# Side-chain swaps in a minibinder for an NAD(P)H-dependent oxidoreductase

The target was an NAD(P)H-dependent oxidoreductase: MVSTEETVRVVGISGSLRKASFSTSLLKILAKRAAPSIDIRVVTLEDIPLYNEDLDQNPEIPSVAAFKKVIAENDGVLIATPEYNHGVPGVLKNALDWASRPVFESCFKNKPVSIISSSKAFTGGVRAQYQLREALISMHAHLVMGPEVVVGGVHAMLAEDVYQDENGLAFMLRSLDRLREEILSRRLVYA

The starting minibinder was: GSPRDRLALAEVVKRGGGQATIFFRKLHDMISDKTYEEAEEIVFSPEFDELLDEFPDYEDDDD

Predicted structure:
């Protein structure tokens, strides 16, 4: 029997570097509200160099190694991404290019992953979310199914690290509950 | 936005997605009991444009 009180560890990846990132703000809010059942460690991508296959050698670049390690050591991943130019941000795609290596042995392989997209437009980053799913599928990630979390008009939904719509926040937290359930169900197979 | 964006939203909302915001919950109310074809017609209708007008702070997406 899976304990409903058991904590799962999730790395929250922000797809935006800027200081006032809505994606980072959403992750921090969710980290507070999902505790203690889901322990979210928020990471940002500013230290990940541009992917260059010539640099993809032993020993690994320390920031790349640390990024891969945090994914490998956690039970699941939550990615919060904006949409730039109808697609996934370059910084996020770049980090995934590193994480996809070595070929067929990605730290994302079989990793439970949930996605939140956001934008100032009503479309809420839906196109970026589809592109991100395609990249994760290529790494054999375990995409957690369920209704998409697409946050349109995100600038109007956030004030001082408070999400202005409690029903909307509950919707996002239910998506995190599905991630937790998937993680716990995988533990049950080995118990 | 573009016609492609409106179609993508209709699909997401028909699957129960996007309910993190009031806009998407209202759109869900408009299309939840419709076929996908009917939902597509609704997101190109004046009724959808009226819904958008309720949210003037939303920015236009780049096409």
């Amino acid at each position: 029997m899976v304990s409903t009180e058991e904590t799962v560890r999730v790395v929250g990846i922000s797809g935006s570097l800027r200081k006032a990132s809505f994606s980072t703000s959403l992750l921090k809010i969710l980290a507070k509200r999902a505790a203690p059942s889901i322990d979210i460690r928020v990471v940002t991508l500013e230290d990940i160099p541009l992917y260059n296959e010539d640099l993809d050698q032993n020993p690994e670049i320390p920031s790349v190694a640390a990024f891969k390690k945090v994914i490998a050591e956690n039970d699941g991943v939550l990615i919060a991404t904006p949409e730039y130019n109808h697609g996934v941000p370059g910084v996020l795609k770049n980090a995934l290019d590193w994480a996809s290596r070595p070929v067929f042995e990605s730290c994302f392989k079989n990793k439970p992953v949930s996605i939140i997209s956001s934008s100032k437009a009503f479309t809420g980053g839906v196109r970026a979310q589809y592109q991100l799913r395609e990249a994760l599928i290529s790494m054999h990630a375990h995409l957690v199914m369920g209704p998409e979390v697409v946050v349109g008009g995100v600038h109007a939904m956030l004030a001082e690290d408070v999400y202005q719509d409690e029903n909307g926040l509950a919707f996002m937290l239910r998506s995190l509950d599905r991630l937790r359930e998937e993680i716990l169900s995988r533990r049950l197979v080995y118990a | 936005g573009s016609p492609r964006d409106r179609l993508a939203l209709a699909e997401v909302v028909k699957r129960g997605g996007g309910q993190a915001t009031i806009f998407f919950r209202k759109l869900h109310d408009m299309i939840s009991d419709k076929t996908y074809e009917e939902a597509e017609e609704i997101v190109f209708s004046p009724e959808f444009d009226e819904l958008l007008d309720e949210f003037p702070d939303y920015e236009d997406d780049d096409d």

All structures and binding outcomes here were computed, and none was measured experimentally.

## Step 1: Position 25

Swapping the binder's arginine 25 to lysine greatly weakened predicted binding relative to the parent sequence, meaning the best design so far. Arg25, in helix 2, had formed a salt bridge with the target's Asp165, and the variant could not be placed reliably on the target. Lysine kept the positive charge, so arginine's longer reach or its broader hydrogen-bonding group probably mattered.

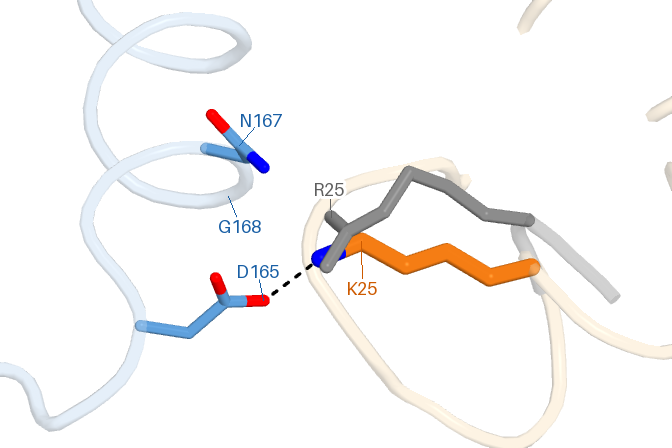
Arginine 25 to lysine near target Asp165, Asn167 and Gly168, with the old side chain gray, the new one orange and target residues blue. Only one of the repeated predictions is pictured each time, with dashes for its possible hydrogen bonds; the discussion ignores those that don't recur across predictions.

## Step 2: Position 52

The predicted consequence of changing leucine 52 to glycine was much weaker binding. From helix 4, Leu52 had rested against the target's Phe122, a ring also contacted by several other hydrophobic binder residues. No dependable binding arrangement emerged with glycine, which may have both opened a gap beside the ring and loosened the helix.

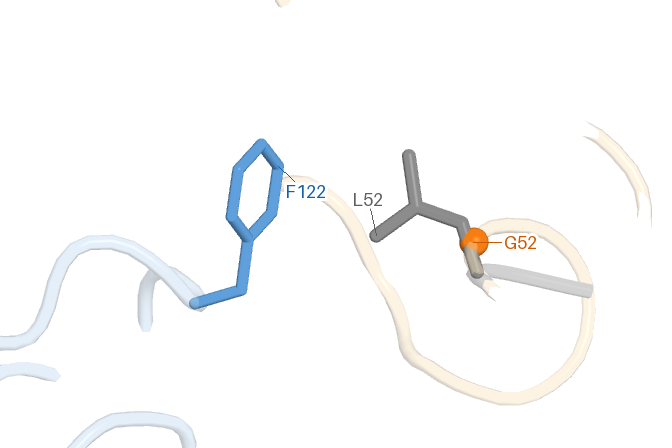
Leucine 52 to glycine beside target Phe122.

## Step 3: Positions 18 and 20

With glycine 18 changed to alanine and alanine 20 to histidine, the modelled interface was likely far worse than the parent's. In this binder loop, Gly18 had made a backbone-to-backbone hydrogen bond with target Glu148. Ala20 had bonded through its backbone to target Tyr163 while nestling against Gly168 and Met172. The variant's position was uncertain, and either larger residue could have crowded this close approach.

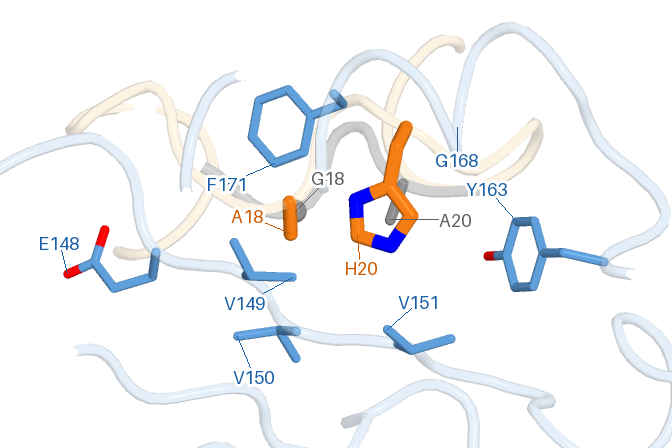
Glycine 18 to alanine and alanine 20 to histidine, laid onto the parent's pose near target Glu148, Tyr163 and Gly168.

## Step 4: Positions 21 and 22

There was reason to expect that threonine 21 to leucine, together with isoleucine 22 to lysine, made binding much weaker. The loop residue Thr21 had fitted against target Val151 and Met157, while Ile22, in helix 2, only grazed target Asp165. A lysine near an aspartate might sound attractive, but the modelling gave no convincing complex. Leucine may have been too bulky, although neither swap was tested alone.

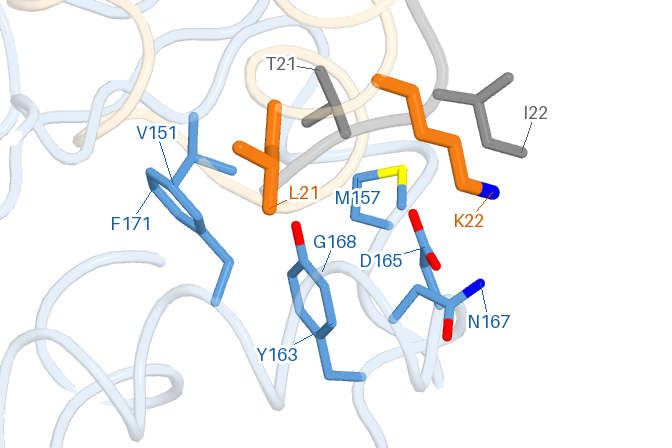
Threonine 21 to leucine and isoleucine 22 to lysine, overlaid on the parent's pose near target Val151, Met157 and Asp165.

## Step 5: Positions 15 and 21

The variant carrying arginine 15 to tyrosine and threonine 21 to histidine seemed to have far lower predicted affinity. Arg15, in helix 1, had offered a hydrogen bond to target Tyr130 and a salt bridge to Glu148. Tyrosine removed that charge, and histidine put a ring where the compact Thr21 had met target Val151 and Met157. Without a trustworthy structure for the variant, the cause remained open.

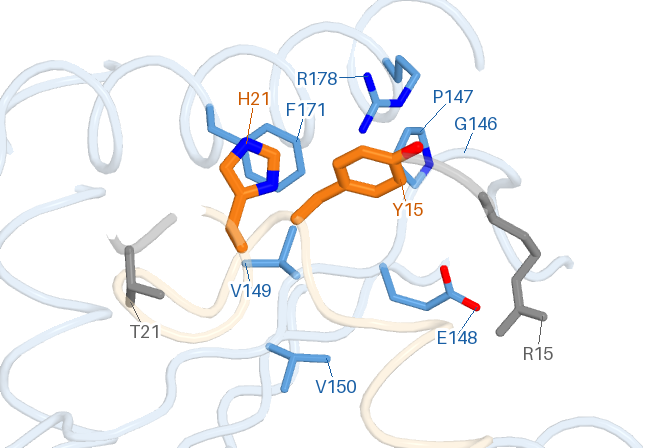
Arginine 15 to tyrosine and threonine 21 to histidine, superimposed on the parent's pose near target Glu148, Val150 and Phe171.

## Step 6: Positions 8 and 22

Swapping alanine 8 to leucine and isoleucine 22 to proline greatly improved predicted binding. In helix 1, Ala8 had scarcely reached target Val126, whereas Leu8 lay against both Val126 and Arg127. At the start of helix 2, Pro22 replaced a glancing contact with target Asp165 by packing against Met157 and Asp165.

Leucine plausibly buried more nonpolar surface, and proline, often comfortable at a helix's beginning, may have steadied the turn. Both were carried forward in the new parent sequence.

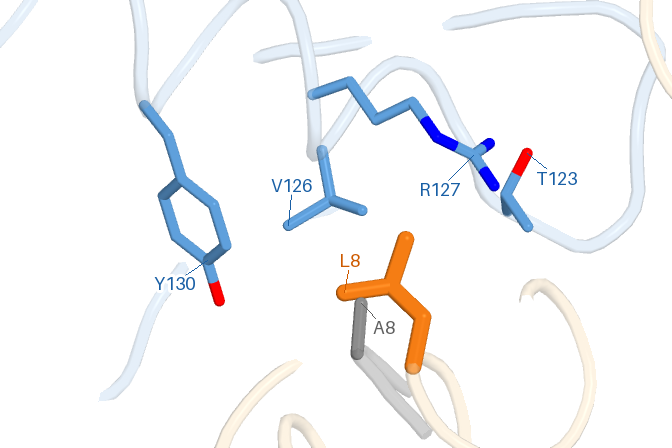
Alanine 8 to leucine among target Thr123, Val126, Arg127 and Tyr130.

## Step 7: Positions 19 and 50

Changing glutamine 19 to glutamate and glutamate 50 to alanine roughly preserved predicted binding. The loop residue Glu19 leaned on target Phe171 as the similarly shaped glutamine had, and position 50, in helix 4, had no lasting target contact either way. The binder's Ala20 lost contact with target Met172 at no evident overall cost. The parent sequence was retained.

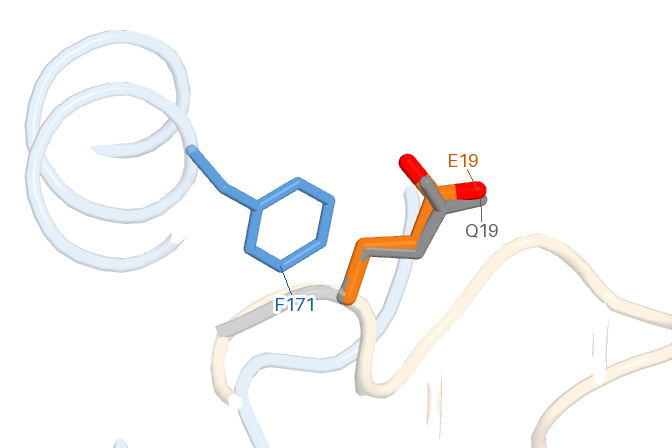
Glutamine 19 to glutamate beside target Phe171.

## Step 8: Positions 18 and 52

The computed interface for glycine 18 to isoleucine plus leucine 52 to tyrosine was likely much poorer than the parent's. Ile18 touched target Val150 but gave up the backbone hydrogen bond to Glu148. Tyr52 still met target Phe122, and binder Asp5 gained a contact there, but binder Phe55 and Glu59 lost their packing and backbone bond, respectively, with that residue. Added bulk at either site may have displaced the binder's loops.

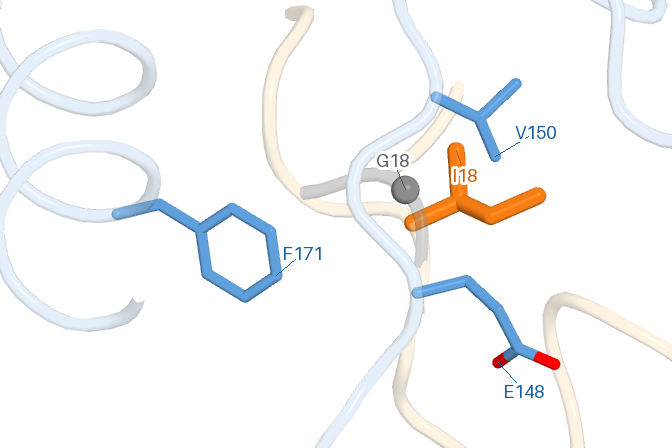
Glycine 18 to isoleucine near target Glu148, Val150 and Phe171.

## Step 9: Positions 8 and 57

Leucine 8 to alanine, paired with aspartate 57 to glycine, was expected to make binding weaker. Ala8 merely brushed target Thr123, Val126 and Arg127, losing leucine's firmer packing. In the binder's tail, Gly57 kept the backbone hydrogen bond to target His155. That pointed toward the shortened side chain at position 8, though a more flexible tail could also have contributed.

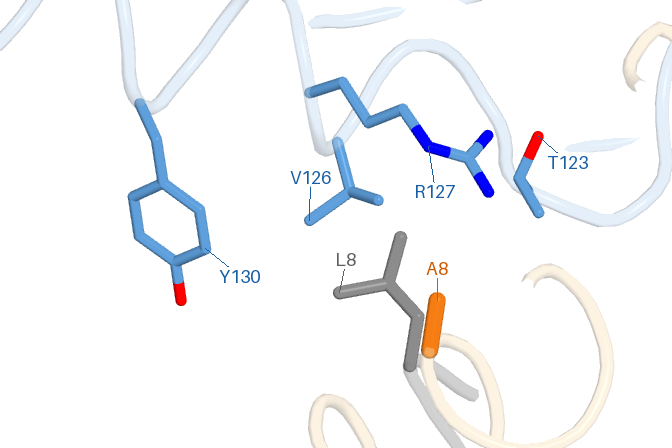
Leucine 8 to alanine facing target Thr123, Val126, Arg127 and Tyr130.

## Step 10: Positions 8 and 55

With leucine 8 changed to serine and phenylalanine 55 to methionine, modelled affinity appeared far lower. Small, polar Ser8 only skimmed target Val126, while Met55 kept its loop's contact with target Phe122. Other contacts shifted too: binder Tyr58 traded target Gly152 for Lys120 and Ala121, binder Leu9 left target Thr123, and binder Glu59 lost its backbone bond to target Lys120. Poorer packing along helix 1 was plausibly part of the cause.

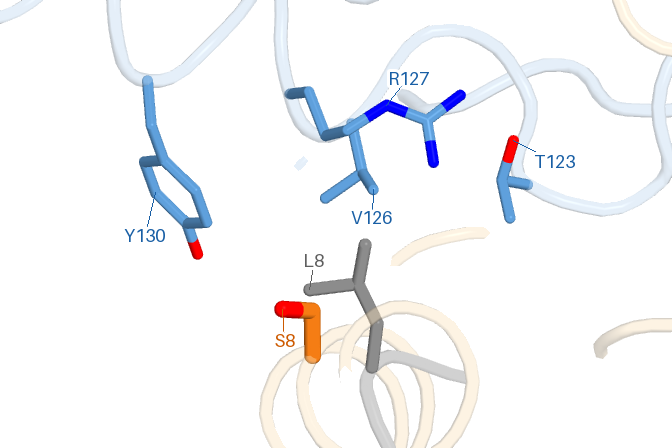
Leucine 8 to serine near target Val126 and Arg127.

## Step 11: Positions 15 and 60

Swapping arginine 15 to isoleucine and aspartate 60 to phenylalanine left predicted binding about unchanged. Ile15 touched target Glu148 but lacked the salt bridge and the hydrogen bond to Tyr130. In the tail, Phe60 settled against target Phe122, which aspartate had hardly reached. A gain may have offset a loss, or neither may have mattered much. Neither swap was kept.

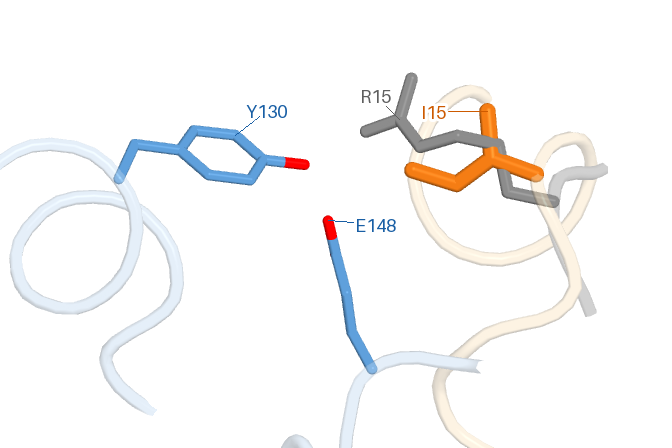
Arginine 15 to isoleucine beside target Tyr130 and Glu148.

## Step 12: Positions 5 and 20

The computed consequence of aspartate 5 to glutamate and alanine 20 to glycine was sharply weakened binding. Asp5, in helix 1, had touched target Thr123 and formed a salt bridge with Arg127, while Ala20 had sat against target Gly168 and Met172. The variant found no reliable placement. A longer acid might have misaligned the salt bridge, or losing alanine's methyl group might have loosened the loop.

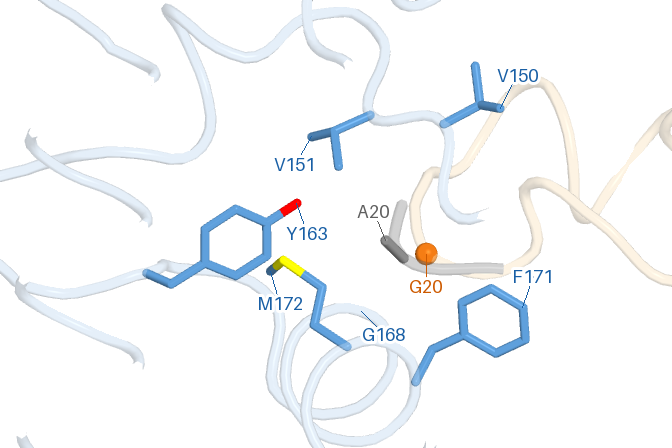
Alanine 20 to glycine near target Tyr163, Gly168 and Met172.

## Step 13: Positions 8 and 21

For leucine 8 to serine with threonine 21 to serine, the predicted interface was likely far worse than the parent's. Both swaps removed nonpolar surface, from residues that had met target Val126 and Arg127 in the first case and Val151 and Met157 in the second. Lost packing was a reasonable explanation, but the complex was too uncertain to show new contacts.

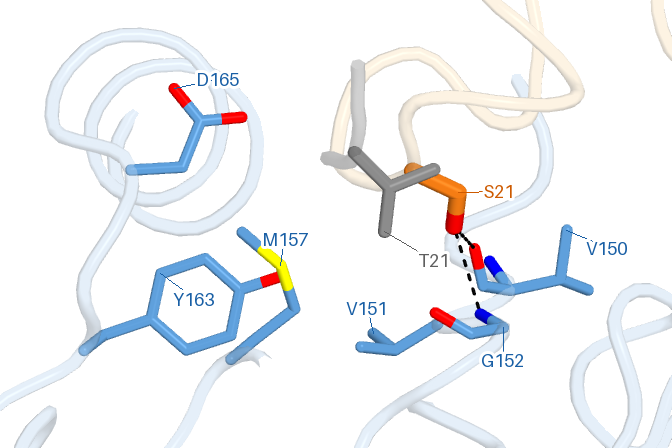
Threonine 21 to serine near target Val151 and Met157.

## Step 14: Position 20

There was reason to expect that alanine 20 to serine made binding neither stronger nor weaker. Ser20 kept the backbone bond to target Tyr163 and the contact with Met172, lost the packing against Gly168, and added a hydrogen bond to Val150's backbone. Serine was apparently small enough to fit, and its new bond may only have repaid the cost of taking a hydroxyl out of water. The parent kept alanine.

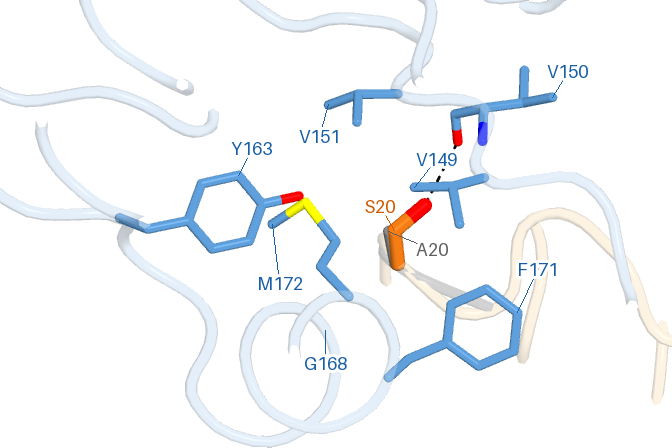
Alanine 20 to serine among target Val150, Tyr163, Gly168 and Met172.

## Step 15: Positions 21 and 57

The variant with threonine 21 to leucine and aspartate 57 to leucine seemingly had much lower predicted affinity, and its binding arrangement was unresolved. Asp57 had used its backbone to bond with target His155, something leucine could in principle also do. Suspicion therefore fell on crowding beside target Val151 and Met157, as in step 4, though Leu21 was again not tested alone.

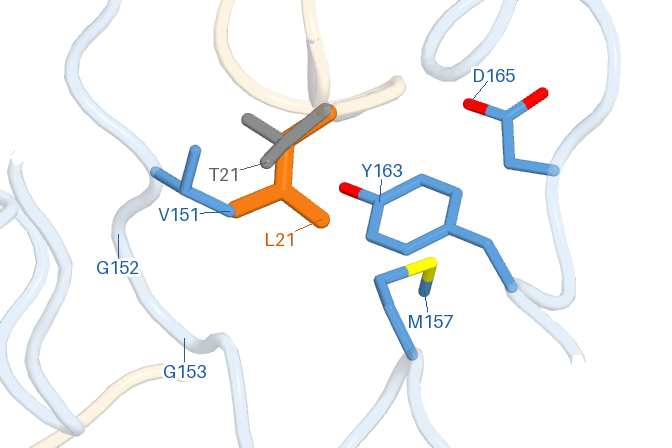
Threonine 21 to leucine near target Val151, Met157 and Tyr163.

## Step 16: Position 1

Swapping glycine 1 to methionine improved predicted binding relative to the parent sequence. Gly1 had made no persistent contact, whereas Met1 reached target Phe122, and the binder's Leu8 gained a contact with target Tyr130. Methionine's flexible, sulfur-containing side chain suits aromatic rings and probably helped cover this one. The variant became the parent sequence.

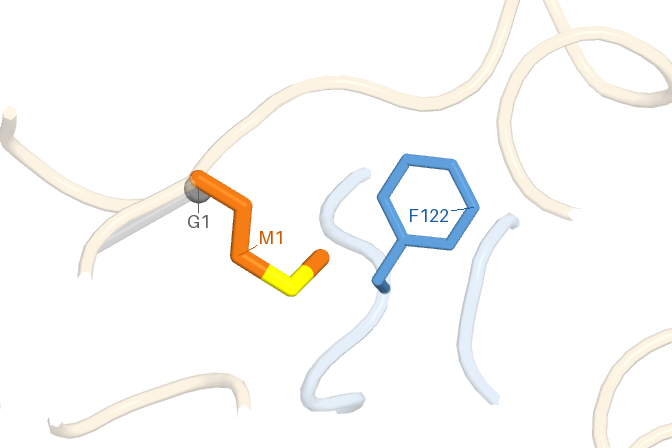
Glycine 1 to methionine beside target Phe122.

## Step 17: Positions 15 and 20

Changing arginine 15 to asparagine and alanine 20 to valine resulted in weaker predicted binding. Asn15 made only faint contact with target Pro147 and Glu148, losing both of arginine's polar interactions. Val20 kept the backbone bond to target Tyr163 and touched Val151, Gly168 and Phe171 instead of Met172. Meanwhile, binder Thr21 lost target Val151 and binder Leu8 lost target Tyr130. The missing charge, a nudged loop or both could have been responsible.

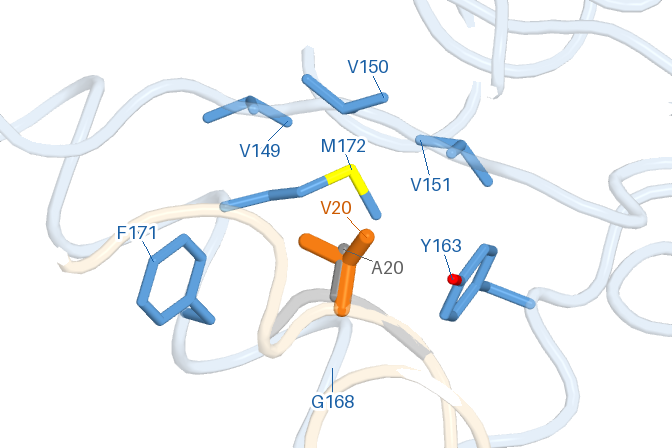
Alanine 20 to valine among target Val151, Tyr163, Gly168 and Phe171.

## What the predictions favored

The best design, predicted to bind far better than the start, combined glycine 1 to methionine, alanine 8 to leucine and isoleucine 22 to proline: MSPRDRLLLAEVVKRGGGQATPFFRKLHDMISDKTYEEAEEIVFSPEFDELLDEFPDYEDDDD

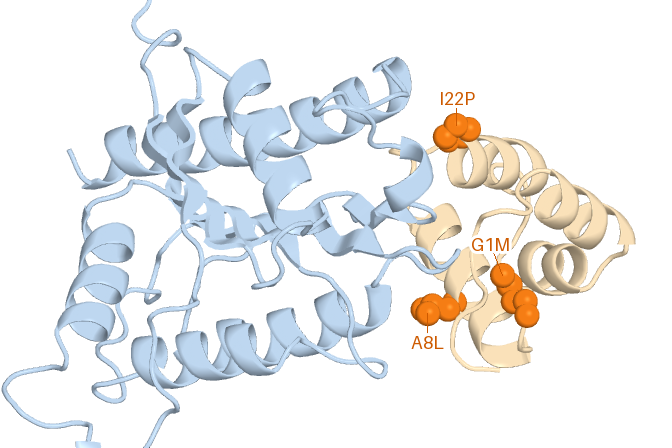
The whole final complex, with the target pale blue, the binder pale orange and side chains that differ from the start as orange spheres.

The predictions favored hydrophobic side chains around the target's Phe122, supplied by binder Met1, Leu9, Phe23, Leu52, Phe55 and Tyr58. Single swaps supported this at positions 1 and 52. The best designs also had Leu8 against target Val126 and Arg127, and Pro22 against target Met157 and Asp165, although their separate contributions were never isolated.

Among the binder's charged residues, Arg25 opposite target Asp165 had the clearest support, since even lysine fared much worse. Asp5 and Arg15 formed salt bridges with target Arg127 and Glu148, respectively, but isoleucine at 15 was tolerated when accompanied by Phe60.

In the binder's central loop, the predictions favored compact residues: glycine at 18, alanine or serine at 20, and threonine at 21. Mostly on the evidence of paired swaps, they argued against adding bulk at these three positions, trimming 20 to glycine or 21 to serine, and shortening the leucines at 8 and 52.